# Nanobody variants against an HTH arsR-type domain-containing protein

The target, from Alphaproteobacteria: MALADPQGAAALGARAEQVAAVLTELSNPRRLMILCLLAEGERSVGALQDALGLGQSALSQHLARLRSAGMVATRRDGTSVHYRIADPETAKVMMALHDVFCGPESAA

The starting nanobody and first template, numbered sequentially: QVQLVESGGGLVQAGGSLKVSCAASGRAFRTYSMAWFRQAPGKEREFVSGINRDGTTYYADSVKGRFTISRDNTKNTVSLQMDSLKPEDTAVYYCAAYLHADYYIDEPEFYLYWGQGTQVTVSS

This is the structural model for those sequences.
């Protein structure tokens, strides 16, 4: 994206607002961790609790916020509720962040 | 940033075989699900085949039994062996990467990294 180009700058501005909305939800470390796990695959609520060590109430509040923002969706599997990333933009942001912070080269 | 570079495209007679390969930069390759998409002129990009980080493979119905996807985590490559090629397989073949694809493997908008593509042409 060429920032010196007026059309490129305008496109970046609109894109920046969209990205900023996603990053607002990611500004919480717990929501970031939830989305990191979901970027790797669909997970049940129980699996998220186990992997993250989050209390049920805290996890529920974070999931509700992500769901309300359209960033995650649910699927029923018997008595279990499974979460997945629902939004392509969120999925792409999470992959980029995973490469920086969660990849094997970042394990320092 | 991850760089994906396809190679191995070319011209082949119908019924022939061709292998396309995709080299990925960086050591995070093992964490990716990888896929091949293709796009013929005037058509939408379509899913061809995918392989998850755990080695599980997926194929579009139109290529099942003819194409074989594989990955080599030591060389950071994913390959697509294409046998029994048909003229309708003619397309630019794109390599793409995402972290996990067990429910969106065939949706191109979920893939962050894309190669430039390699042309495969199957003559009748």
């Amino acid at each position: 994206m060429a920032l010196a180009d007026p059309q490129g700058a305008a496109a970046l501005g609109a894109r920046a607002e969209q990205v900023a909305a996603v990053l607002t939800e990611l500004s919480n470390p717990r929501r970031l961790m939830i989305l990191c796990l979901l970027a790797e695959g669909e997970r049940s609520v129980g699996a998220l609790q186990d992997a993250l060590g989050l209390g049920q109430s805290a996890l529920s509040q974070h999931l509700a916020r992500l769901r309300s923002a359209g960033m995650v969706a649910t699927r029923r599997d018997g008595t279990s509720v499974h979460y997945r990333i629902a939004d392509p933009e969120t999925a792409k942001v999470m992959m980029a962040l995973h490469d920086v912070f969660c990849g094997p080269e970042s394990a320092a | 940033q991850v760089q994906l570079v396809e190679s191995g495209g070319g011209l082949v007679q119908a019924g022939g075989s061709l292998k396309v390969s995709c080299a990925a930069s960086g050591r995070a390759f093992r964490t990716y699900s990888m896929a091949w998409f293709r796009q013929a002129p005037g058509k939408e990009r379509e899913f061809v085949s995918g392989i998850n980080r755990d080695g599980t493979t997926y194929y579009a119905d139109s290529v099942k039994g003819r194409f074989t996807i594989s990955r080599d985590n030591t060389k950071n490559t994913v390959s697509l062996q294409m046998d029994s090629l048909k003229p309708e397989d003619t397309a630019v073949y794109y390599c793409a990467a995402y972290l996990h694809a067990d429910y969106y493997i065939d949706e191109p908008e979920f893939y962050l990294y894309w190669g430039q593509g390699t042309q495969v042409t199957v003559s009748s």

All structures and binding effects here are model predictions, and experiments might show otherwise.

## Tyr32 to Phe, Phe110 to Leu

Q: What happens when the binder's Tyr32 (CDR1) becomes Phe and Phe110 (CDR3) becomes Leu?

A: The modelled interface deteriorates, leaving no reliable pose. In the template, Tyr32 hydrogen-bonds to target Asp99 and Phe110 covers target Ala86, Asp87, Pro88 and Ala91. Losing either the hydroxyl or the broad ring could be responsible.

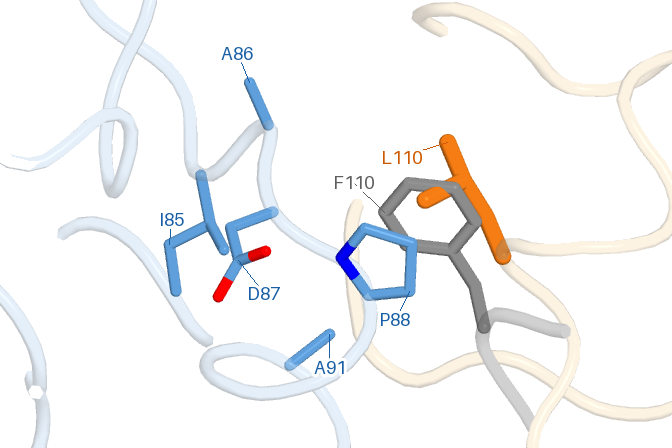
Phe110 to Leu near target Ala86, Pro88 and Ala91, with the old side chain gray, the new one orange and target residues blue. Each close-up shows one of several predicted models, with close polar atoms joined by dashes; the discussion ignores those that don't recur across predictions.

## Tyr103 to Lys, Leu112 to Phe

Q: How does the binder fare with Lys103 and Phe112 in CDR3?

A: It is predicted to bind worse, and its placement becomes uncertain. Tyr103 lies against target Glu42 and Arg84, which might repel lysine. Leu112 meets target Lys92, Met95 and Ala96, where a ring may fit less well.

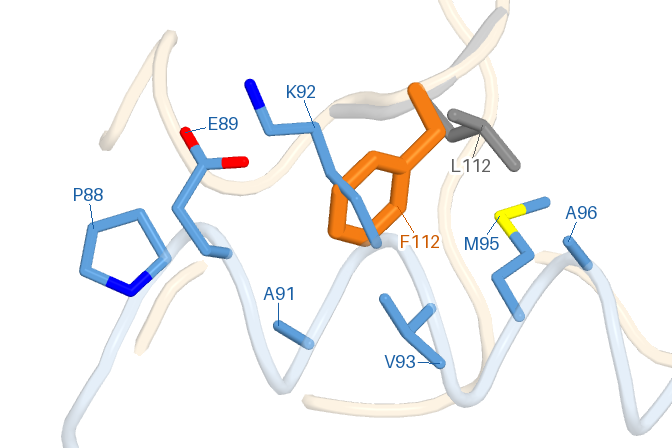
Leu112 to Phe, overlaid on the template's pose, near target Lys92, Met95 and Ala96.

## Tyr32 to His, Ala97 to Gly

Q: What follows from binder His32 in CDR1 and Gly97 in CDR3?

A: The pair is expected to hurt, and no dependable pose emerges. Histidine may not reach target Asp99 as tyrosine does. Ala97 only grazes target Met95, but glycine could loosen the loop's base.

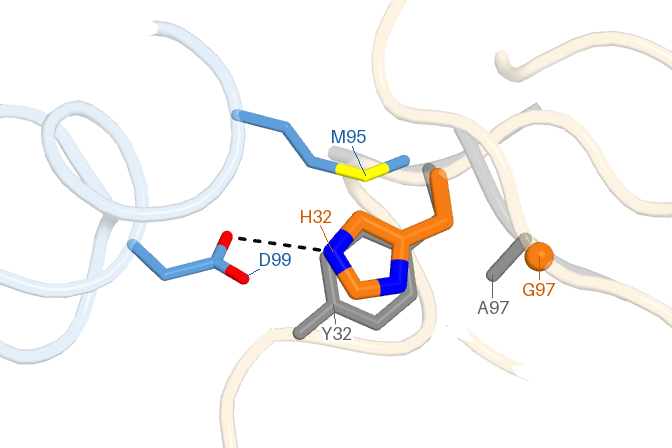
Tyr32 to His and Ala97 to Gly, with target Met95 and Asp99.

## His100 to Leu, Phe110 to Trp

Q: What do Leu100 and Trp110 do in the binder's CDR3?

A: The modelled interface improves greatly, and this variant becomes the template. His100 hydrogen-bonds to the backbone of target Glu40, whereas leucine settles against target Ala39 and Ala91. Tryptophan keeps phenylalanine's contacts and adds target Ile85. Elsewhere, binder Thr31 gains a hydrogen bond to target His98, and binder Leu99 reaches target Met94. Better nonpolar coverage is a plausible cause, though neither replacement can be credited alone.

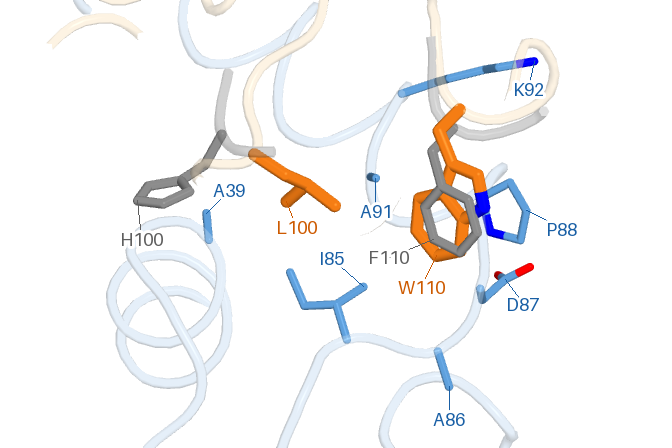
His100 to Leu and Phe110 to Trp, with target Ala39, Ile85, Pro88 and Ala91.

## Tyr98 to Trp, Leu99 to Glu

Q: How do binder Trp98 and Glu99, neighbours in CDR3, affect binding?

A: They are predicted to impair it severely, with no trustworthy pose. Tyr98 only brushes target Met95, but Leu99 nestles among target Ala39, Met94, Met95 and His98. Burying a charge there is probably costly, and tryptophan's bulk may contribute.

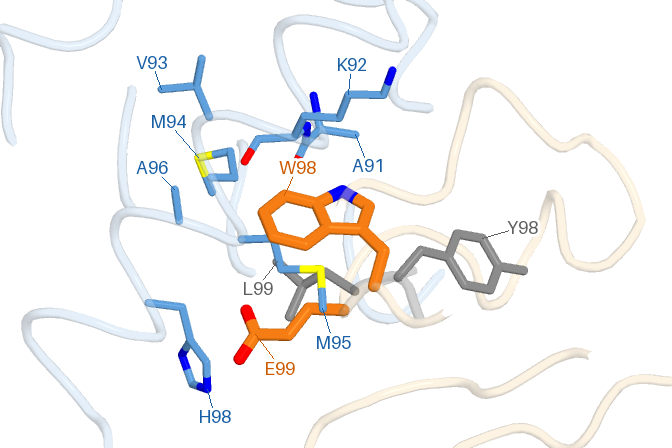
Tyr98 to Trp and Leu99 to Glu, overlaid on the template's pose, near target Met94, Met95 and His98.

## Arg27 to Gly

Q: What if the binder's Arg27 in CDR1 loses its side chain?

A: Predicted binding is essentially unchanged, so the template stays. Arginine lies along target Gly103, Pro104 and Glu105, forming a salt bridge with the last. Glycine merely skims target Asp99, and binder Thr31 loses its hydrogen bond. These contacts appear dispensable.

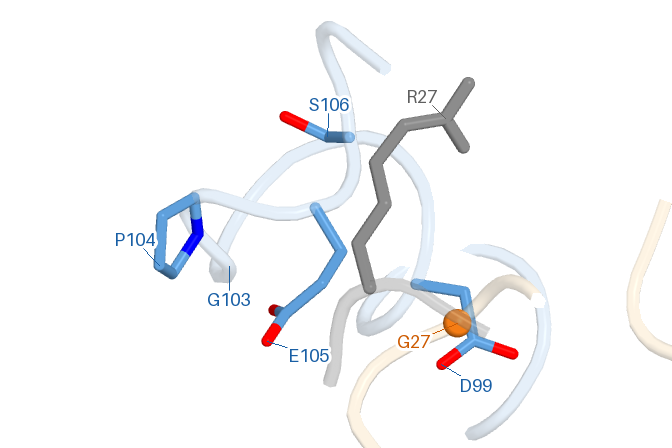
Arg27 to Gly, with target Asp99, Pro104 and Glu105.

## Tyr98 to Lys, Tyr113 to Val

Q: What comes of Lys98 and Val113 in the binder's CDR3?

A: The replacements are predicted to diminish binding. Lys98, like tyrosine, hardly meets target Met95. Valine gives up Tyr113's hydrogen bond to target Asp99 and most of its packing against Met95, a likely cost. Binder Ala101 also loses its backbone hydrogen bond with target Ala39.

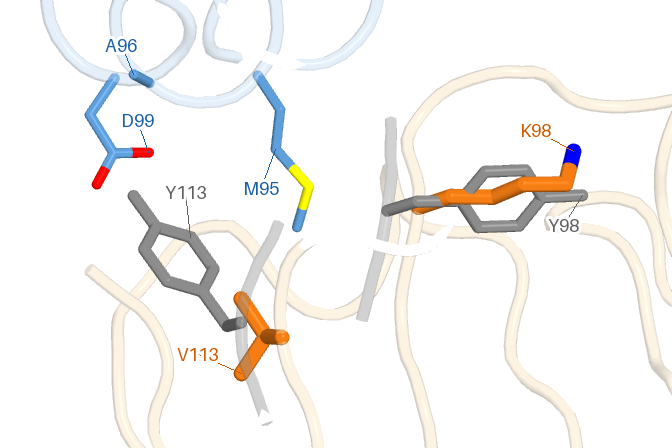
Tyr98 to Lys and Tyr113 to Val, with target Met95 and Asp99.

## Arg27 to His, Tyr113 to Ile

Q: How does the binder respond to His27 in CDR1 and Ile113 in CDR3?

A: The modelled interface deteriorates sharply, and the pose is unresolved. Since position 27 tolerates glycine, suspicion falls on Ile113, which cannot hydrogen-bond to target Asp99 as tyrosine does.

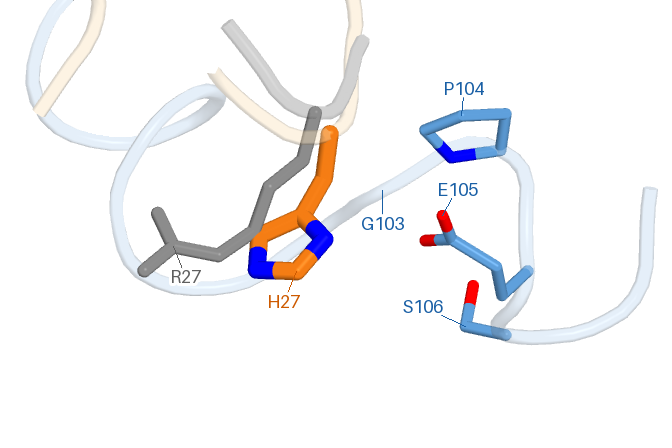
Arg27 to His, with target Gly103, Pro104 and Glu105.

## Ala28 to Ser, Tyr111 to Ala

Q: What is the effect of binder Ser28 in CDR1 and Ala111 in CDR3?

A: The variant is predicted to bind far worse, without a credible pose. Ala28 only skirts target His98, Asp99, Gly103 and Pro104, while Tyr111 grazes target Lys92. Such light contacts do not explain the result.

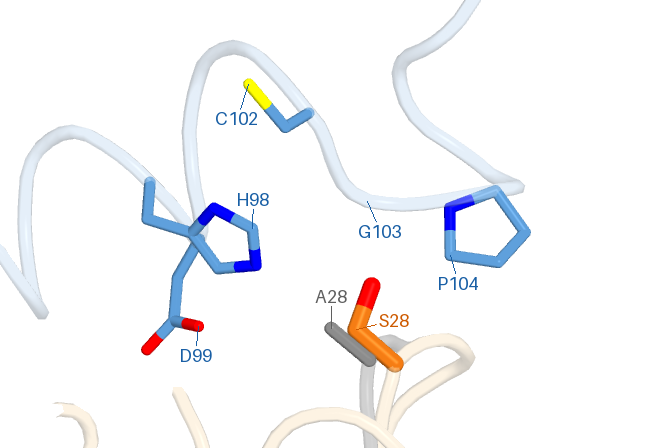
Ala28 to Ser, overlaid on the template's pose, near target His98, Asp99 and Pro104.

## Trp110 to Lys

Q: What happens with lysine at binder position 110 in CDR3?

A: This single replacement is expected to hurt badly, and the binder has no reliable placement. Tryptophan spans target Ile85 through Pro88, plus Ala91. A thin, charged chain presumably cannot cover that patch as a flat ring does.

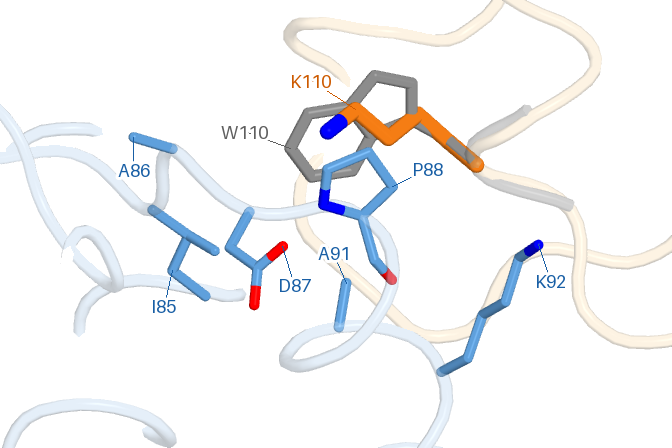
Trp110 to Lys, overlaid on the template's pose, near target Ile85, Pro88 and Ala91.

## Thr31 to Ser, Arg53 to Ser

Q: What if the binder's Thr31 (CDR1) and Arg53 (CDR2) both become serine?

A: Predicted binding is greatly diminished, and the pose is uncertain. Thr31 hydrogen-bonds to target His98, while Arg53 only brushes target Ala39 in this template. Arginine's charge may complement nearby target Glu40, but the contacts leave the large drop unexplained.

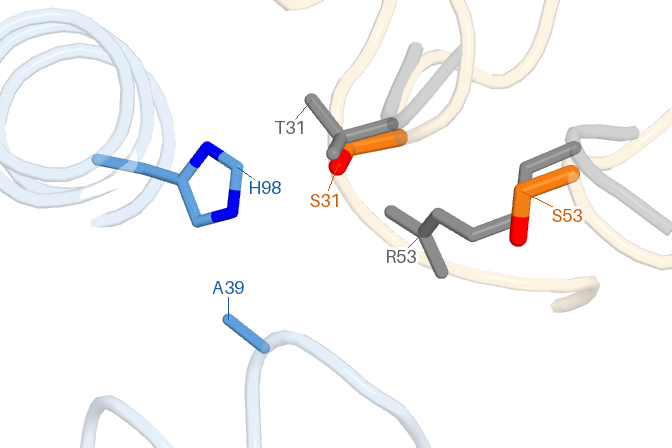
Thr31 to Ser and Arg53 to Ser, with target Ala39 and His98.

## Leu100 to Pro, Tyr104 to Pro

Q: How does the binder fare with prolines at CDR3 positions 100 and 104?

A: The modelled interface deteriorates drastically, with no convincing pose. Leu100 rests against target Ala39 and Ala91, and Tyr104 hydrogen-bonds to target Arg84 and the Ile85 backbone. Proline restricts the backbone and lacks an amide hydrogen, so either replacement could distort the loop.

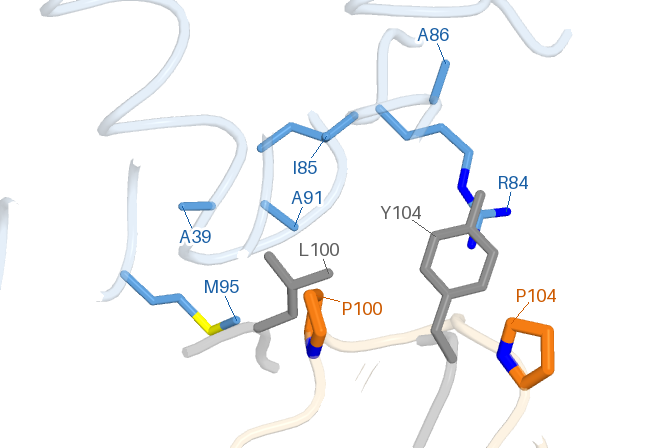
Leu100 to Pro and Tyr104 to Pro, with target Ala39, Arg84, Ile85 and Ala91.

## Tyr98 to Met

Q: What does methionine do at binder position 98 in CDR3?

A: It is predicted to improve binding and is carried into the template. Both side chains make only glancing contact with target Met95, so contacts do not explain the gain. A flexible, uncharged chain may suit the loop better.

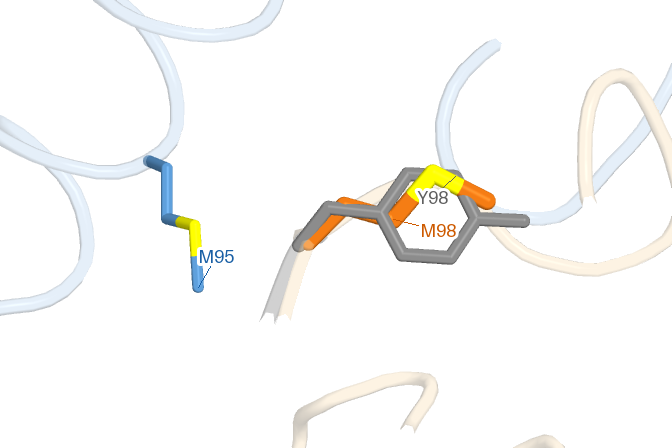
Tyr98 to Met, with target Met95.

## Tyr103 to Ser, Tyr104 to Arg

Q: What follows from Ser103 and Arg104 in the binder's CDR3?

A: The variant is predicted to bind worse. Tyr103 hydrogen-bonds to the backbones of target Leu38 and Ile85 and lies against Gly41 and Arg84, whereas serine holds no lasting contact. Arg104 keeps the bond to target Ile85 but brings positive charge beside Arg84. Both lost contacts and repulsion could matter.

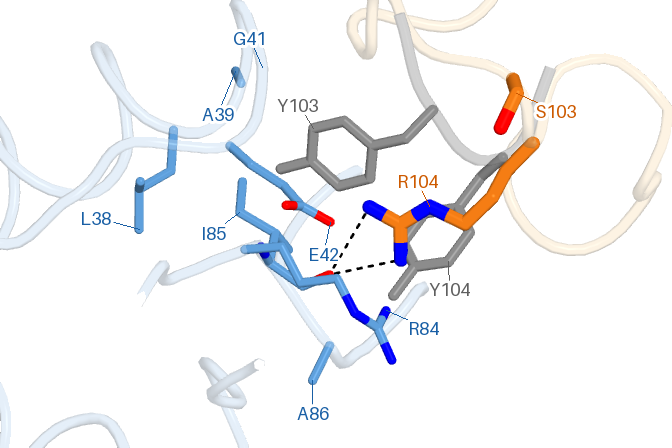
Tyr103 to Ser and Tyr104 to Arg, with target Leu38, Arg84 and Ile85.

## Asp54 to Gly, Leu99 to Met

Q: How do binder Gly54 in CDR2 and Met99 in CDR3 affect binding?

A: They are predicted to boost it, and both enter the template. Position 54 has no persistent target contact either way. Methionine keeps leucine's contacts with target Ala39, Met94 and Met95 but drops His98. Binder Thr31 also loses its hydrogen bond, and binder Leu100 leaves target Ala91. These losses do not account for the gain, which could come from either replacement.

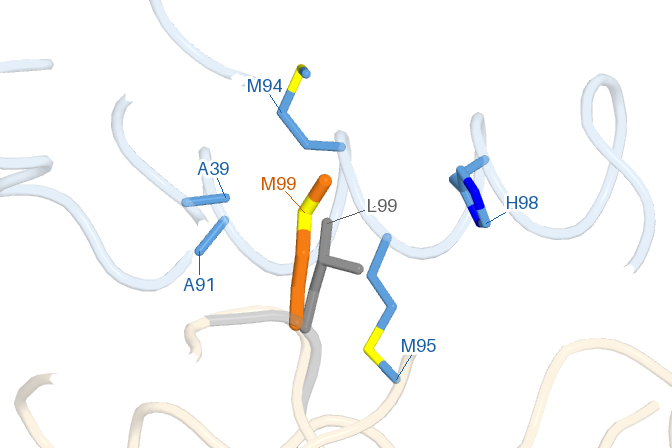
Leu99 to Met, with target Ala39, Met94, Met95 and His98.

## Tyr111 to Phe, Leu112 to Tyr

Q: What comes of Phe111 and Tyr112 in the binder's CDR3?

A: The pair is expected to hurt. Position 111 still grazes target Lys92, while Tyr112 adds target Ala96 to leucine's contacts with Lys92 and Met95. Added contact does not explain a decline, though both variants with a ring at 112 fare worse.

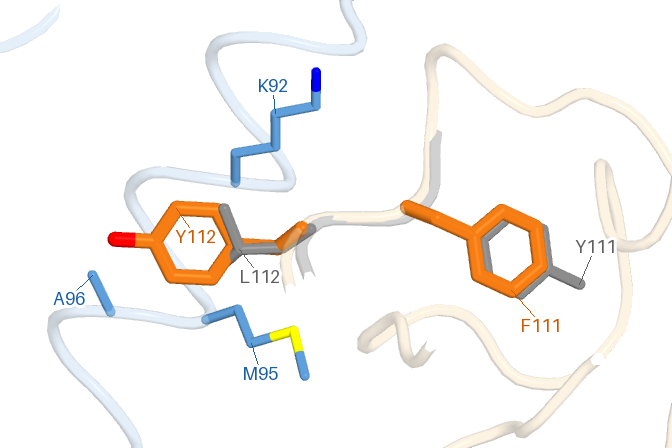
Tyr111 to Phe and Leu112 to Tyr, with target Lys92, Met95 and Ala96.

## Met99 to Gln, Tyr113 to Leu

Q: What do Gln99 and Leu113 do in the binder's CDR3?

A: They are predicted to impair binding. Polar glutamine keeps target Met95 and gains His98, but loses Ala39 and Met94. Leu113 also meets Met95 but forfeits the hydrogen bond to target Asp99. Either loss could be the cause.

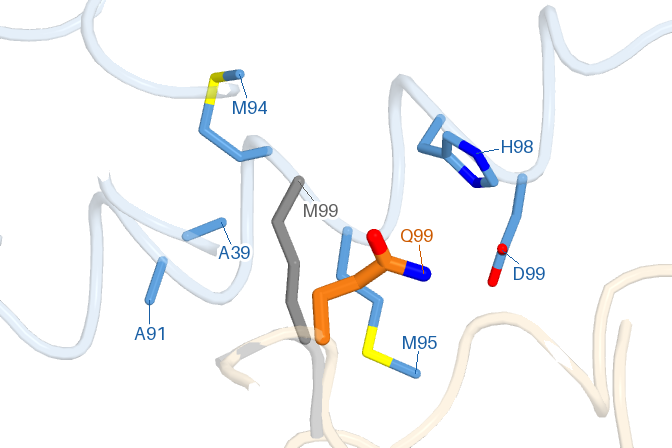
Met99 to Gln, with target Ala39, Met94, Met95 and His98.

## What this target wants from a binder

The best design carries Asp54 to Gly, Tyr98 to Met, Leu99 to Met, His100 to Leu and Phe110 to Trp. It is predicted to bind far better than the start, with moderate confidence in the modelled interface.

Its sequence: QVQLVESGGGLVQAGGSLKVSCAASGRAFRTYSMAWFRQAPGKEREFVSGINRGGTTYYADSVKGRFTISRDNTKNTVSLQMDSLKPEDTAVYYCAAMMLADYYIDEPEWYLYWGQGTQVTVSS

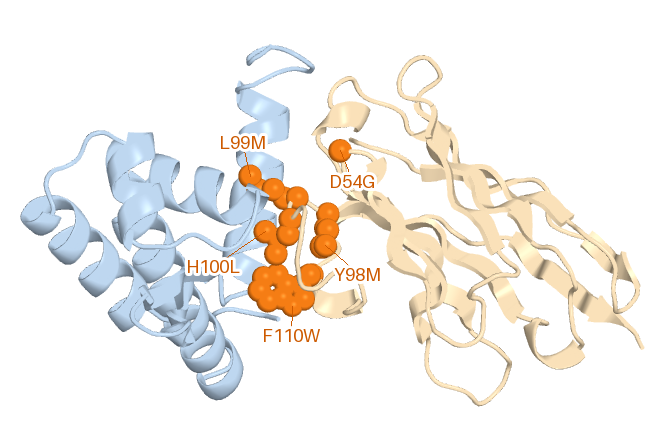
The final complex, with the target pale blue, the binder pale orange and side chains that differ from the start as orange spheres.

The predictions favor nonpolar binder residues against the target's helices: Met99 on Ala39, Met94 and Met95, Leu100 on Ala39, and Leu112 on Lys92 and Met95. Binder position 110 suits a broad ring over target Ile85 through Pro88 and Ala91, and position 98 prefers methionine to tyrosine.

They also favor keeping four binder tyrosines, with Tyr32 and Tyr113 hydrogen-bonding to target Asp99, and Tyr103 and Tyr104 engaging target Arg84 and the Ile85 backbone. Binder Arg27 appears optional.

The predictions argue against lysine at binder position 110. Less certainly, because these replacements come in pairs, they discourage polar residues at 99, rings at 112, prolines at 100 and 104, and positive charge beside target Arg84.